Student: The target is a WXG100 family type VII secretion target from Streptomyces violaceorubidus, a small helical protein. The binder is a 65-residue minibinder. Can we begin with the two sequences and how they fit together?
Target: MAGDLRAADSQATRNGITALEAAKQGITRSRQDVEATKANLATGYQGSDGHAFTQLVAQWEGQCDIILKSLEEMIDALNTNDQEVNKNQQQANDAIRNASQKTGAAFSALMGA
Starting binder: MKKLKKLVKKFVDDVDDFEKLYKEAEDFYKKYFPDDDDAKKLLKIMEKILKILKTIKKLLKSLVS

The predicted pose of the binder on its target:
């Protein structure tokens, strides 16, 4: 029961890291495409409506950068937790093994004695 | 795990702000540039990113629940 829950948490954490890294890479690439496309629009649209639109896209790009940093921080936090979960899982498995041996020994002593 | 829960809460708020900016850009596009290929391309990229972020938001909420 405890081993199954901790194994699932570790797998979910690794899956989460993989998804966040893929999203970070995809968003970074798409953000570069947005900047290039925005530059094309700015060249073609010189009126106040074009300026307002490119400023709105620039605000969106800033929000992208905030999100990219947030993804980086969460990836770092998940990697730290994954290392601690693996260490704790090994310690829990050792404790379960020791408890099983202790329980088996106590039962054998009662039956043998 | 408190640090990760705090980061996820901030991320959820950041995605909500991102979605508001996308919807503002979409409305502006429909009103002023509905046939512009570059503006349409921008909105498609923004929508793709928003879909990815909504998926990540759901995953992170489940992970820290």
């Amino acid at each position: 029961m405890a081993g199954d829950l901790r194994a699932a948490d570790s797998q979910a954490t690794r899956n989460g890291i993989t998804a966040l890294e893929a999203a970070k890479q995809g968003i970074t690439r798409s953000r570069q495409d947005v900047e290039a496309t925005k530059a094309n629009l700015a060249t073609g649209y010189q009126g106040s409506d074009g300026h307002a639109f490119t400023q709105l896209v620039a605000q969106w790009e800033g929000q992208c950068d905030i999100i990219l940093k947030s993804l980086e921080e969460m990836i770092d936090a998940l990697n730290t937790n994954d290392q601690e979960v693996n260490k704790n899982q090994q310690q829990a498995n050792d404790a379960i093994r020791n408890a099983s041996q202790k329980t088996g020994a106590a039962f054998s002593a009662l039956m043998g004695a | 795990m408190k640090k990760l829960k705090k980061l996820v809460k901030k991320f959820v708020d950041d995605v909500d702000d991102f979605e508001k900016l996308y919807k503002e850009a979409e409305d502006f596009y429909k009103k002023y540039f509905p046939d512009d290929d570059d503006a349409k391309k921008l909105l498609k990229i923004m929508e793709k990113i928003l879909k990815i972020l909504k998926t990540i938001k759901k995953l992170l909420k489940s992970l820290v629940s």

Tutor: The binder is two helices joined by a loop, and both helices lie against the target. Keep in mind that all the structures and binding outcomes here are computed, not measured, however plausible they look.

On helix 1, binder L7, F11 and F18 meet a largely greasy strip that includes target L71, M74 and W60. Near the loop, F28 and F33 rest on target F53, and D36 hydrogen-bonds to target Y45. On helix 2, L42 sits among target V34, T37, L41, F53 and V57, while I49, L53 and I56 continue along target I27 and A23. Each substitution is judged against the parent sequence, the best design so far.

Student: The first step is D to E at position 14, on helix 1. The old aspartate's backbone hydrogen-bonds to target Q63, and its side chain lies against target I66. What happens?

Tutor: The calculation sees no real difference, so the parent sequence stays. E14 keeps both contacts and adds a hydrogen bond to target S70. The charge is unchanged and the side chain only slightly longer, which probably makes this a mild swap.

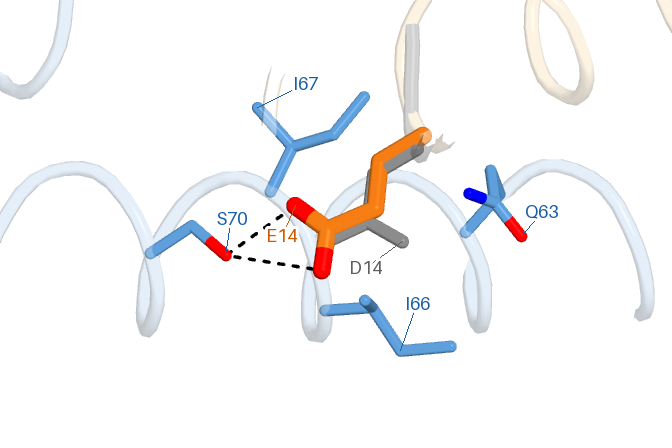
D to E at position 14, near target Q63, I66, I67 and S70; old side chain gray, new one orange, target residues blue. Only one of the repeated predictions is pictured each time, with dashes for its possible hydrogen bonds; the text counts only contacts that most of the models share.

Student: Next come L to F at position 7 and L to A at position 42. L7 touches target E73 and M74; L42 fills the spot between target V34, T37, L41, F53 and V57.

Tutor: This pair is disfavored by the calculation, and the parent sequence stays. F7 keeps its contacts and adds target A77, but A42 keeps only T37. Losing greasy bulk at 42 is the likelier cause, though the two substitutions were not separated here.

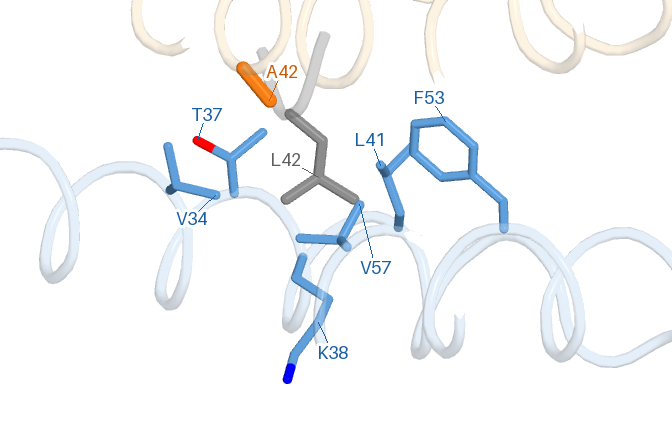
L to A at position 42, with target V34, T37, K38, L41, F53 and V57.

Student: Now Y to K at position 29, late in helix 1. The tyrosine has no steady contact with the target.

Tutor: Predicted binding is essentially unchanged, and the parent sequence stays. K29 now rests on target F53, perhaps through the greasy part of its long side chain, but that contact brings no visible benefit.

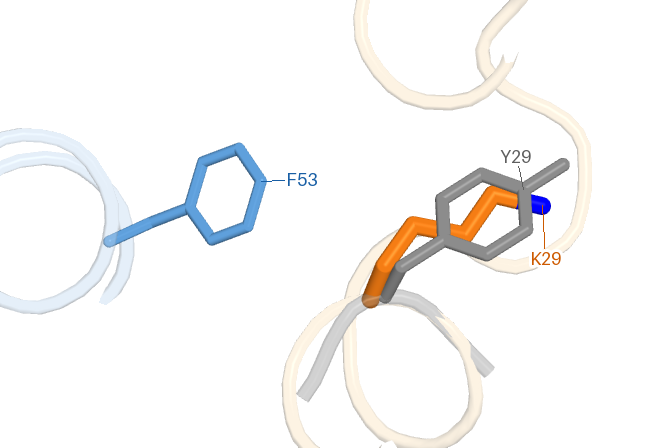
Y to K at position 29, beside target F53.

Student: What about F to V at position 28? That phenylalanine, also on helix 1, covers target D49, A52 and F53.

Tutor: It comes out level, so the parent sequence is kept. V28 gives up D49 and A52, holds F53 and meets L56. The smaller side chain is still greasy, which may be enough here.

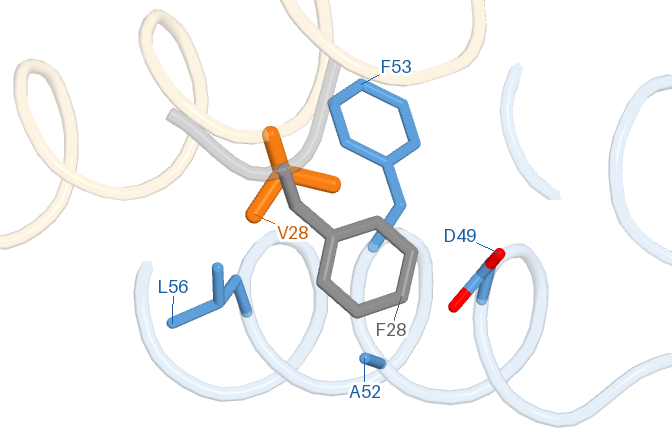
F to V at position 28, with target D49, A52, F53 and L56.

Student: The next step joins D to T at position 38 and M to F at position 46, both on helix 2. D38 touches target T37 and L41; M46 touches target V57 and W60.

Tutor: Neither stronger nor weaker binding is predicted, and the parent sequence stays. T38 trades T37 for N40 while keeping L41, and F46 holds the same two partners as methionine. One large greasy group replacing another may explain the calm at 46.

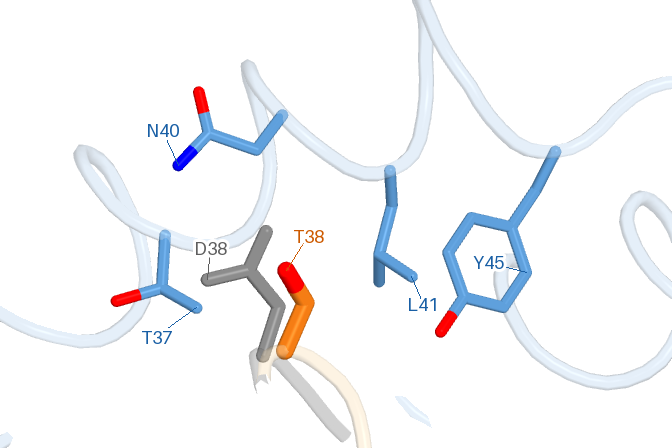
D to T at position 38, with target T37, N40, L41 and Y45.

Student: Then D to E at position 17 and D to N at position 36. D17, on helix 1, only grazes target Q63, while D36, in the loop, hydrogen-bonds to target Y45.

Tutor: The calculation rates it about equal to the parent sequence, which stays. E17 reaches Q63 more firmly, but N36 loses its hydrogen bond and has only slight contact with L41 and Y45. A small gain may be offsetting a small loss; the pair can't tell us.

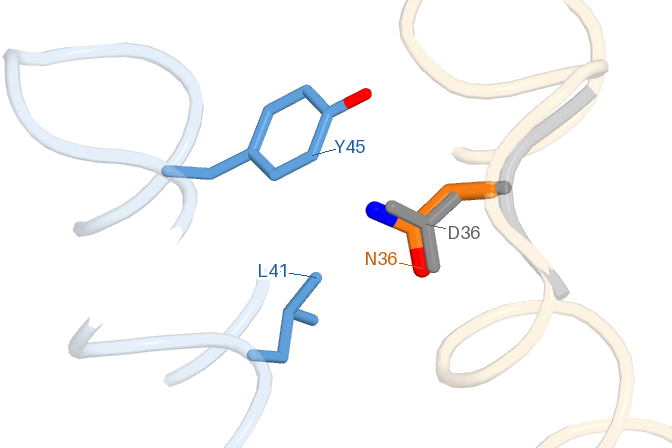
D to N at position 36, with target L41 and Y45, the old binder laid onto the new pose.

Student: Position 28 returns, this time F to M. The phenylalanine still lies on target D49, A52 and F53.

Tutor: Again there is no meaningful shift, and F28 remains in the parent sequence. M28 keeps A52 and F53 but not D49. Like valine, methionine is greasy, so this spot seems to accept several such side chains.

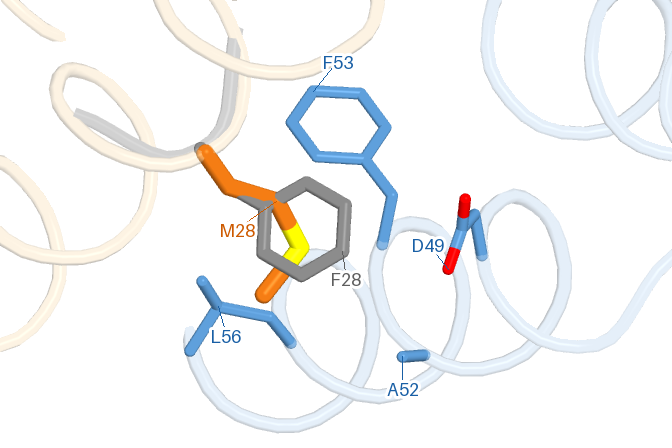
F to M at position 28, with target D49, A52, F53 and L56.

Student: And position 42 returns with L to I. The leucine there touches target V34, T37, L41, F53 and V57.

Tutor: Predicted binding is stronger, and I42 enters the parent sequence. It keeps V34, T37 and V57, gains K38, and loses L41 and F53. The contact list doesn't explain the gain; isoleucine's different shape at equal size may simply suit the site better.

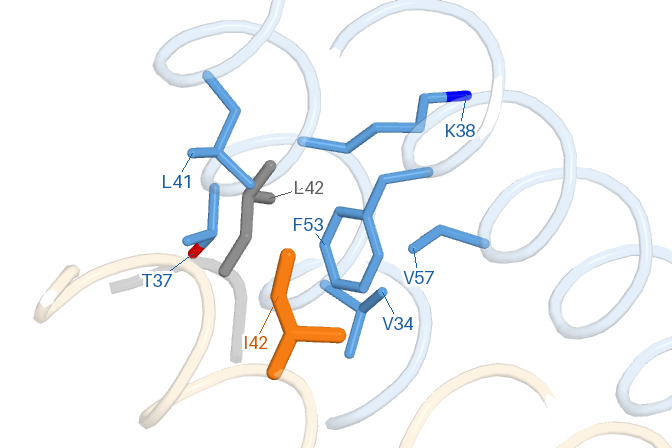
L to I at position 42, with target V34, T37, K38, L41, F53 and V57.

Student: With I42 in place, D to E at position 14 is tried again. In this parent sequence, D14 already hydrogen-bonds to target S70 as well as keeping its Q63 backbone bond and its contact with I66.

Tutor: This time the substitution is favored by the calculation, and E14 is carried forward. Its own contacts are unchanged, while binder K10 now forms a salt bridge with target E73. That opposite-charge pairing may help, but the same substitution made no difference in the starting design, so its value seems to depend on context.

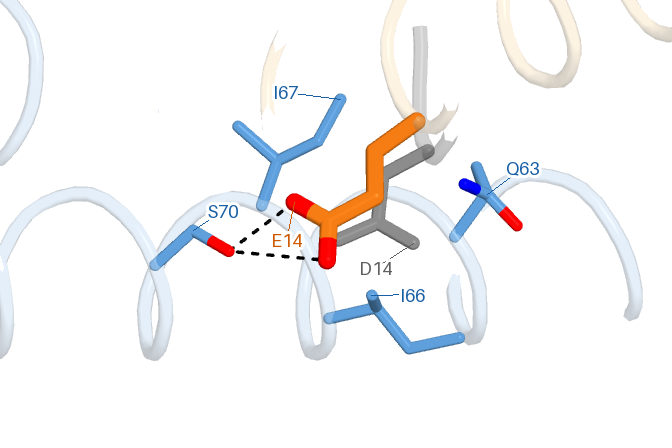
D to E at position 14 in the newer parent sequence, with target Q63, I66, I67 and S70.

Student: Next are L to I at position 21 and Y to H at position 32, both on helix 1. L21 rests on target Q59, W60 and Q63; Y32 lies against target D49.

Tutor: The new version is expected to be a stronger binder, and both substitutions are kept. I21 holds the same three partners, while H32 adds a hydrogen bond to D49. That polar contact beside an acidic residue is a plausible contributor, but the two were never tested apart.

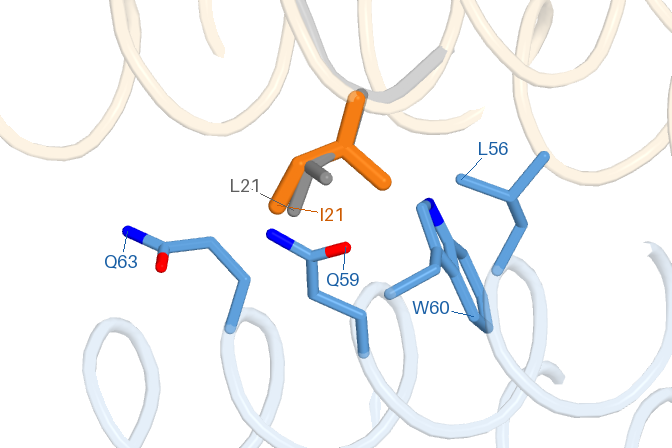
L to I at position 21, with target L56, Q59, W60 and Q63.

Student: Now three at once: M to S at position 1, Y to A at position 29 and I to V at position 49. M1 only grazes target N81, Y29 only grazes F53, and I49, on helix 2, touches target I27, S30 and W60.

Tutor: Predicted binding is stronger again, so all three join the parent sequence. S1 touches nothing steadily, A29 settles on F53, and V49 keeps I27 and W60 but drops S30. The contacts don't show which substitution matters, or clearly why the set helps.

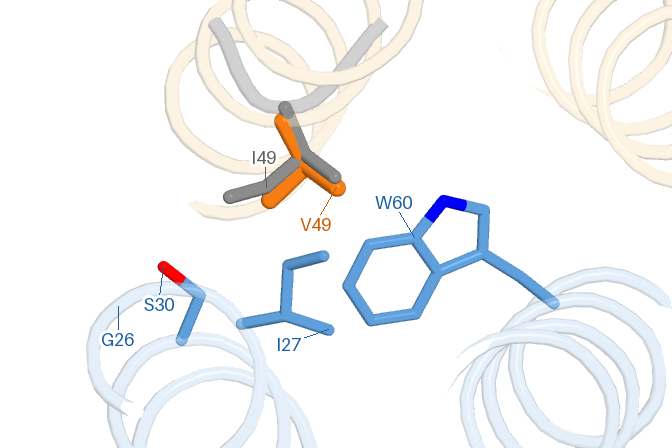
I to V at position 49, with target G26, I27, S30 and W60.

Student: Another trio: D to K at position 13, F to L at position 33 and D to N at position 36. D13 has no steady contact, F33 covers target Y45, D49 and F53, and D36 hydrogen-bonds to Y45.

Tutor: The result is a tie, and the parent sequence stays. K13 still touches nothing, L33 keeps only F53, and N36 rests on Y45 without the hydrogen bond. H32 also loses its bond to D49. Why these losses cost nothing overall isn't clear from the contacts.

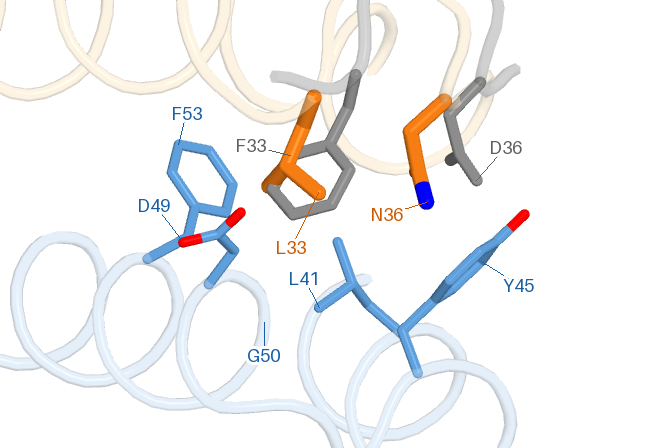
F to L at position 33 and D to N at position 36, with target L41, Y45, D49, G50 and F53.

Student: What does L to K at position 7 do? The leucine sits on target E73 and M74.

Tutor: It makes no notable difference, so L7 remains. K7 keeps both neighbors, adds A77 and forms a salt bridge with E73. The new charge pairing may be compensating for the lost greasy side chain.

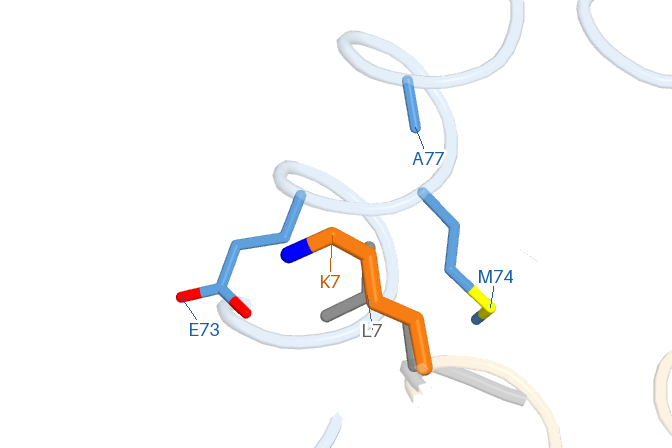
L to K at position 7, with target E73, M74 and A77.

Student: Then D to S at position 38, where the aspartate touches target T37 and L41.

Tutor: The calculation is indifferent, and the parent sequence keeps D38. S38 holds L41 but not T37. The negative charge is probably not essential here.

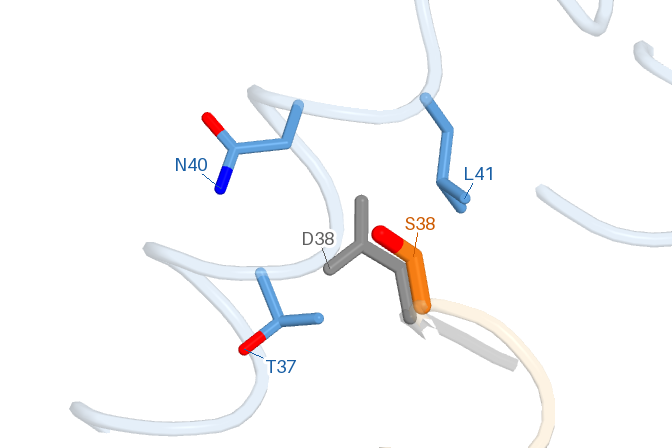
D to S at position 38, with target T37, N40 and L41.

Student: M to Q at position 46 follows. The methionine lies against target V57 and W60.

Tutor: Predicted binding stays level, and so does the parent sequence. Q46 keeps W60 but leaves V57. Since glutamine is polar yet similar in length, a greasy side chain may not be required at this spot.

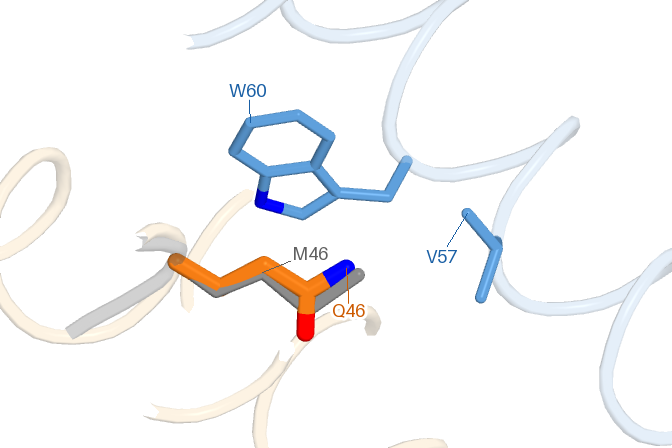
M to Q at position 46, with target V57 and W60.

Student: The next step combines E to V at position 24, L to F at position 53 and L to F at position 60. E24 only grazes target L56 and Q59, L53 touches I27 and I67, and L60 touches L20 and M74.

Tutor: No advantage or penalty is predicted, and the parent sequence stays. V24 rests on L56, F53 adds target C64 and L68, and F60 adds L78. Meanwhile, contacts made by binder L4, I52 and I56 are lost, which may cancel what the larger rings bring.

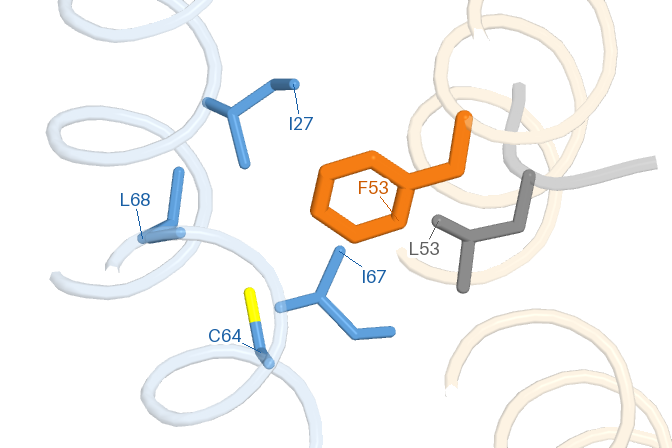
L to F at position 53, with target I27, C64, I67 and L68.

Student: What about E to I at position 14, H to F at position 32 and L to M at position 59? E14 bonds to target Q63 and S70 and touches I66, H32 bonds to D49, and L59 only grazes G16 and A19.

Tutor: The trio matches the parent sequence without passing it, so nothing changes. I14 loses both hydrogen bonds but lies on I66 and I67; F32 keeps touching D49 without a bond; M59 meets G16, A19 and L20. Greasy contact may be making up for lost polar contact.

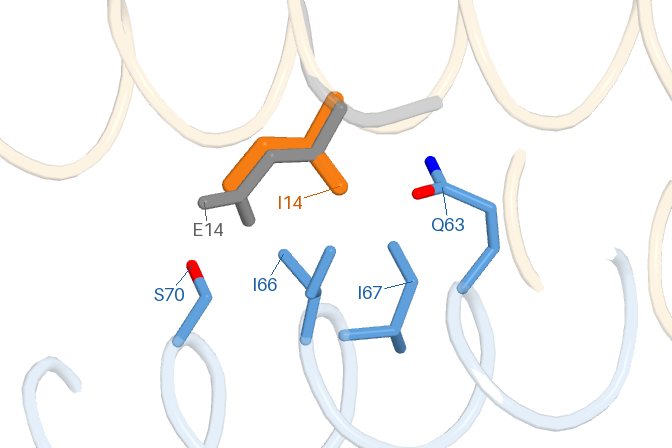
E to I at position 14, with target Q63, I66, I67 and S70.

Student: M to Q at position 46 comes back, now with L to V at position 60. M46 touches target V57 and W60; L60 touches target L20 and M74.

Tutor: The two together leave predicted binding where it was, and the parent sequence stands. Q46 again keeps only W60, while V60 holds both L20 and M74. Valine is smaller but still greasy, which probably suits those neighbors.

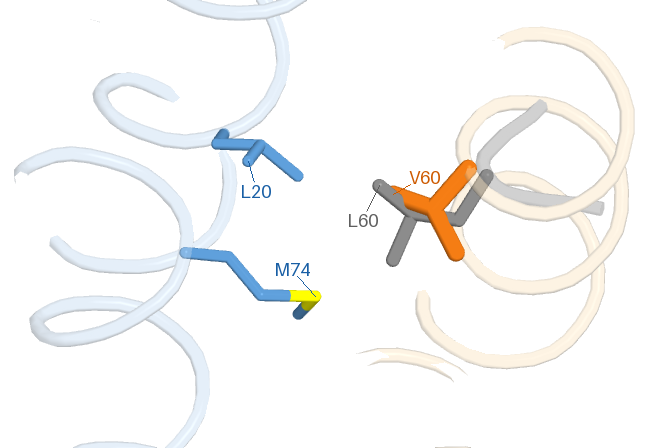
L to V at position 60, with target L20 and M74.

Student: And I to V at position 56, where the isoleucine touches target A19, L20 and A23?

Tutor: It ranks about even, so I56 stays. V56 has only light contact with L20, A23 and L71, as might be expected of a shorter side chain, yet the calculation registers no clear cost.

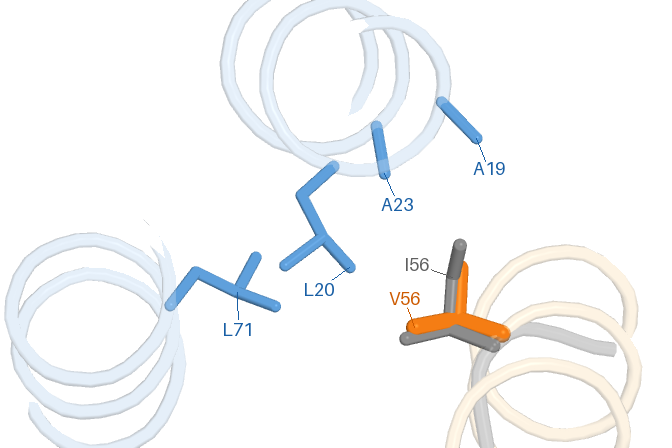
I to V at position 56, with target A19, L20, A23 and L71.

Student: That was the last step. Which design comes out on top?

Tutor: The parent sequence set by the serine, alanine and valine trio is the overall best. It carries S1, E14, I21, A29, H32, I42 and V49, and is predicted to bind far more strongly than the starting design.
Best design: SKKLKKLVKKFVDEVDDFEKIYKEAEDFAKKHFPDDDDAKKILKIMEKVLKILKTIKKLLKSLVS

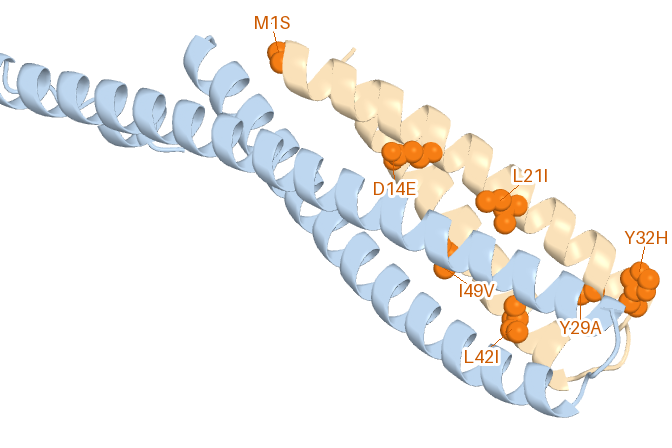
The whole complex, target pale blue and binder pale orange, with side chains that differ from the start shown as orange spheres.

Student: So what does this target want from a binder?

Tutor: The predictions favor a greasy core with well-placed polar contacts around it. Position 42 gives the clearest lesson: isoleucine beats leucine on its own, while alanine appears in the one disfavored step, alongside F7. Avoid hollowing out that spot.

Along the rest of helix 2, positions 49, 53, 56 and 60 face greasy target residues, and medium or large greasy side chains serve there. Extra bulk at 53 and 60 brings no predicted gain. On helix 1, position 28 accepts phenylalanine, methionine or valine, and position 21 suits isoleucine, though that was tested only with H32.

For polar contacts, glutamate at 14 is favored once I42 is present, yet isoleucine there, within a trio, ties with it. Histidine at 32 can bond to target D49, but its own share is unproven. Lysine at 7 can pair with target E73 without improving the prediction. Positions 38 and 46 tolerate quite different side chains, so they are poor places to look for large gains.

Above all, don't just count contacts: several substitutions add them without any predicted benefit, and the I42 gain comes despite losing some.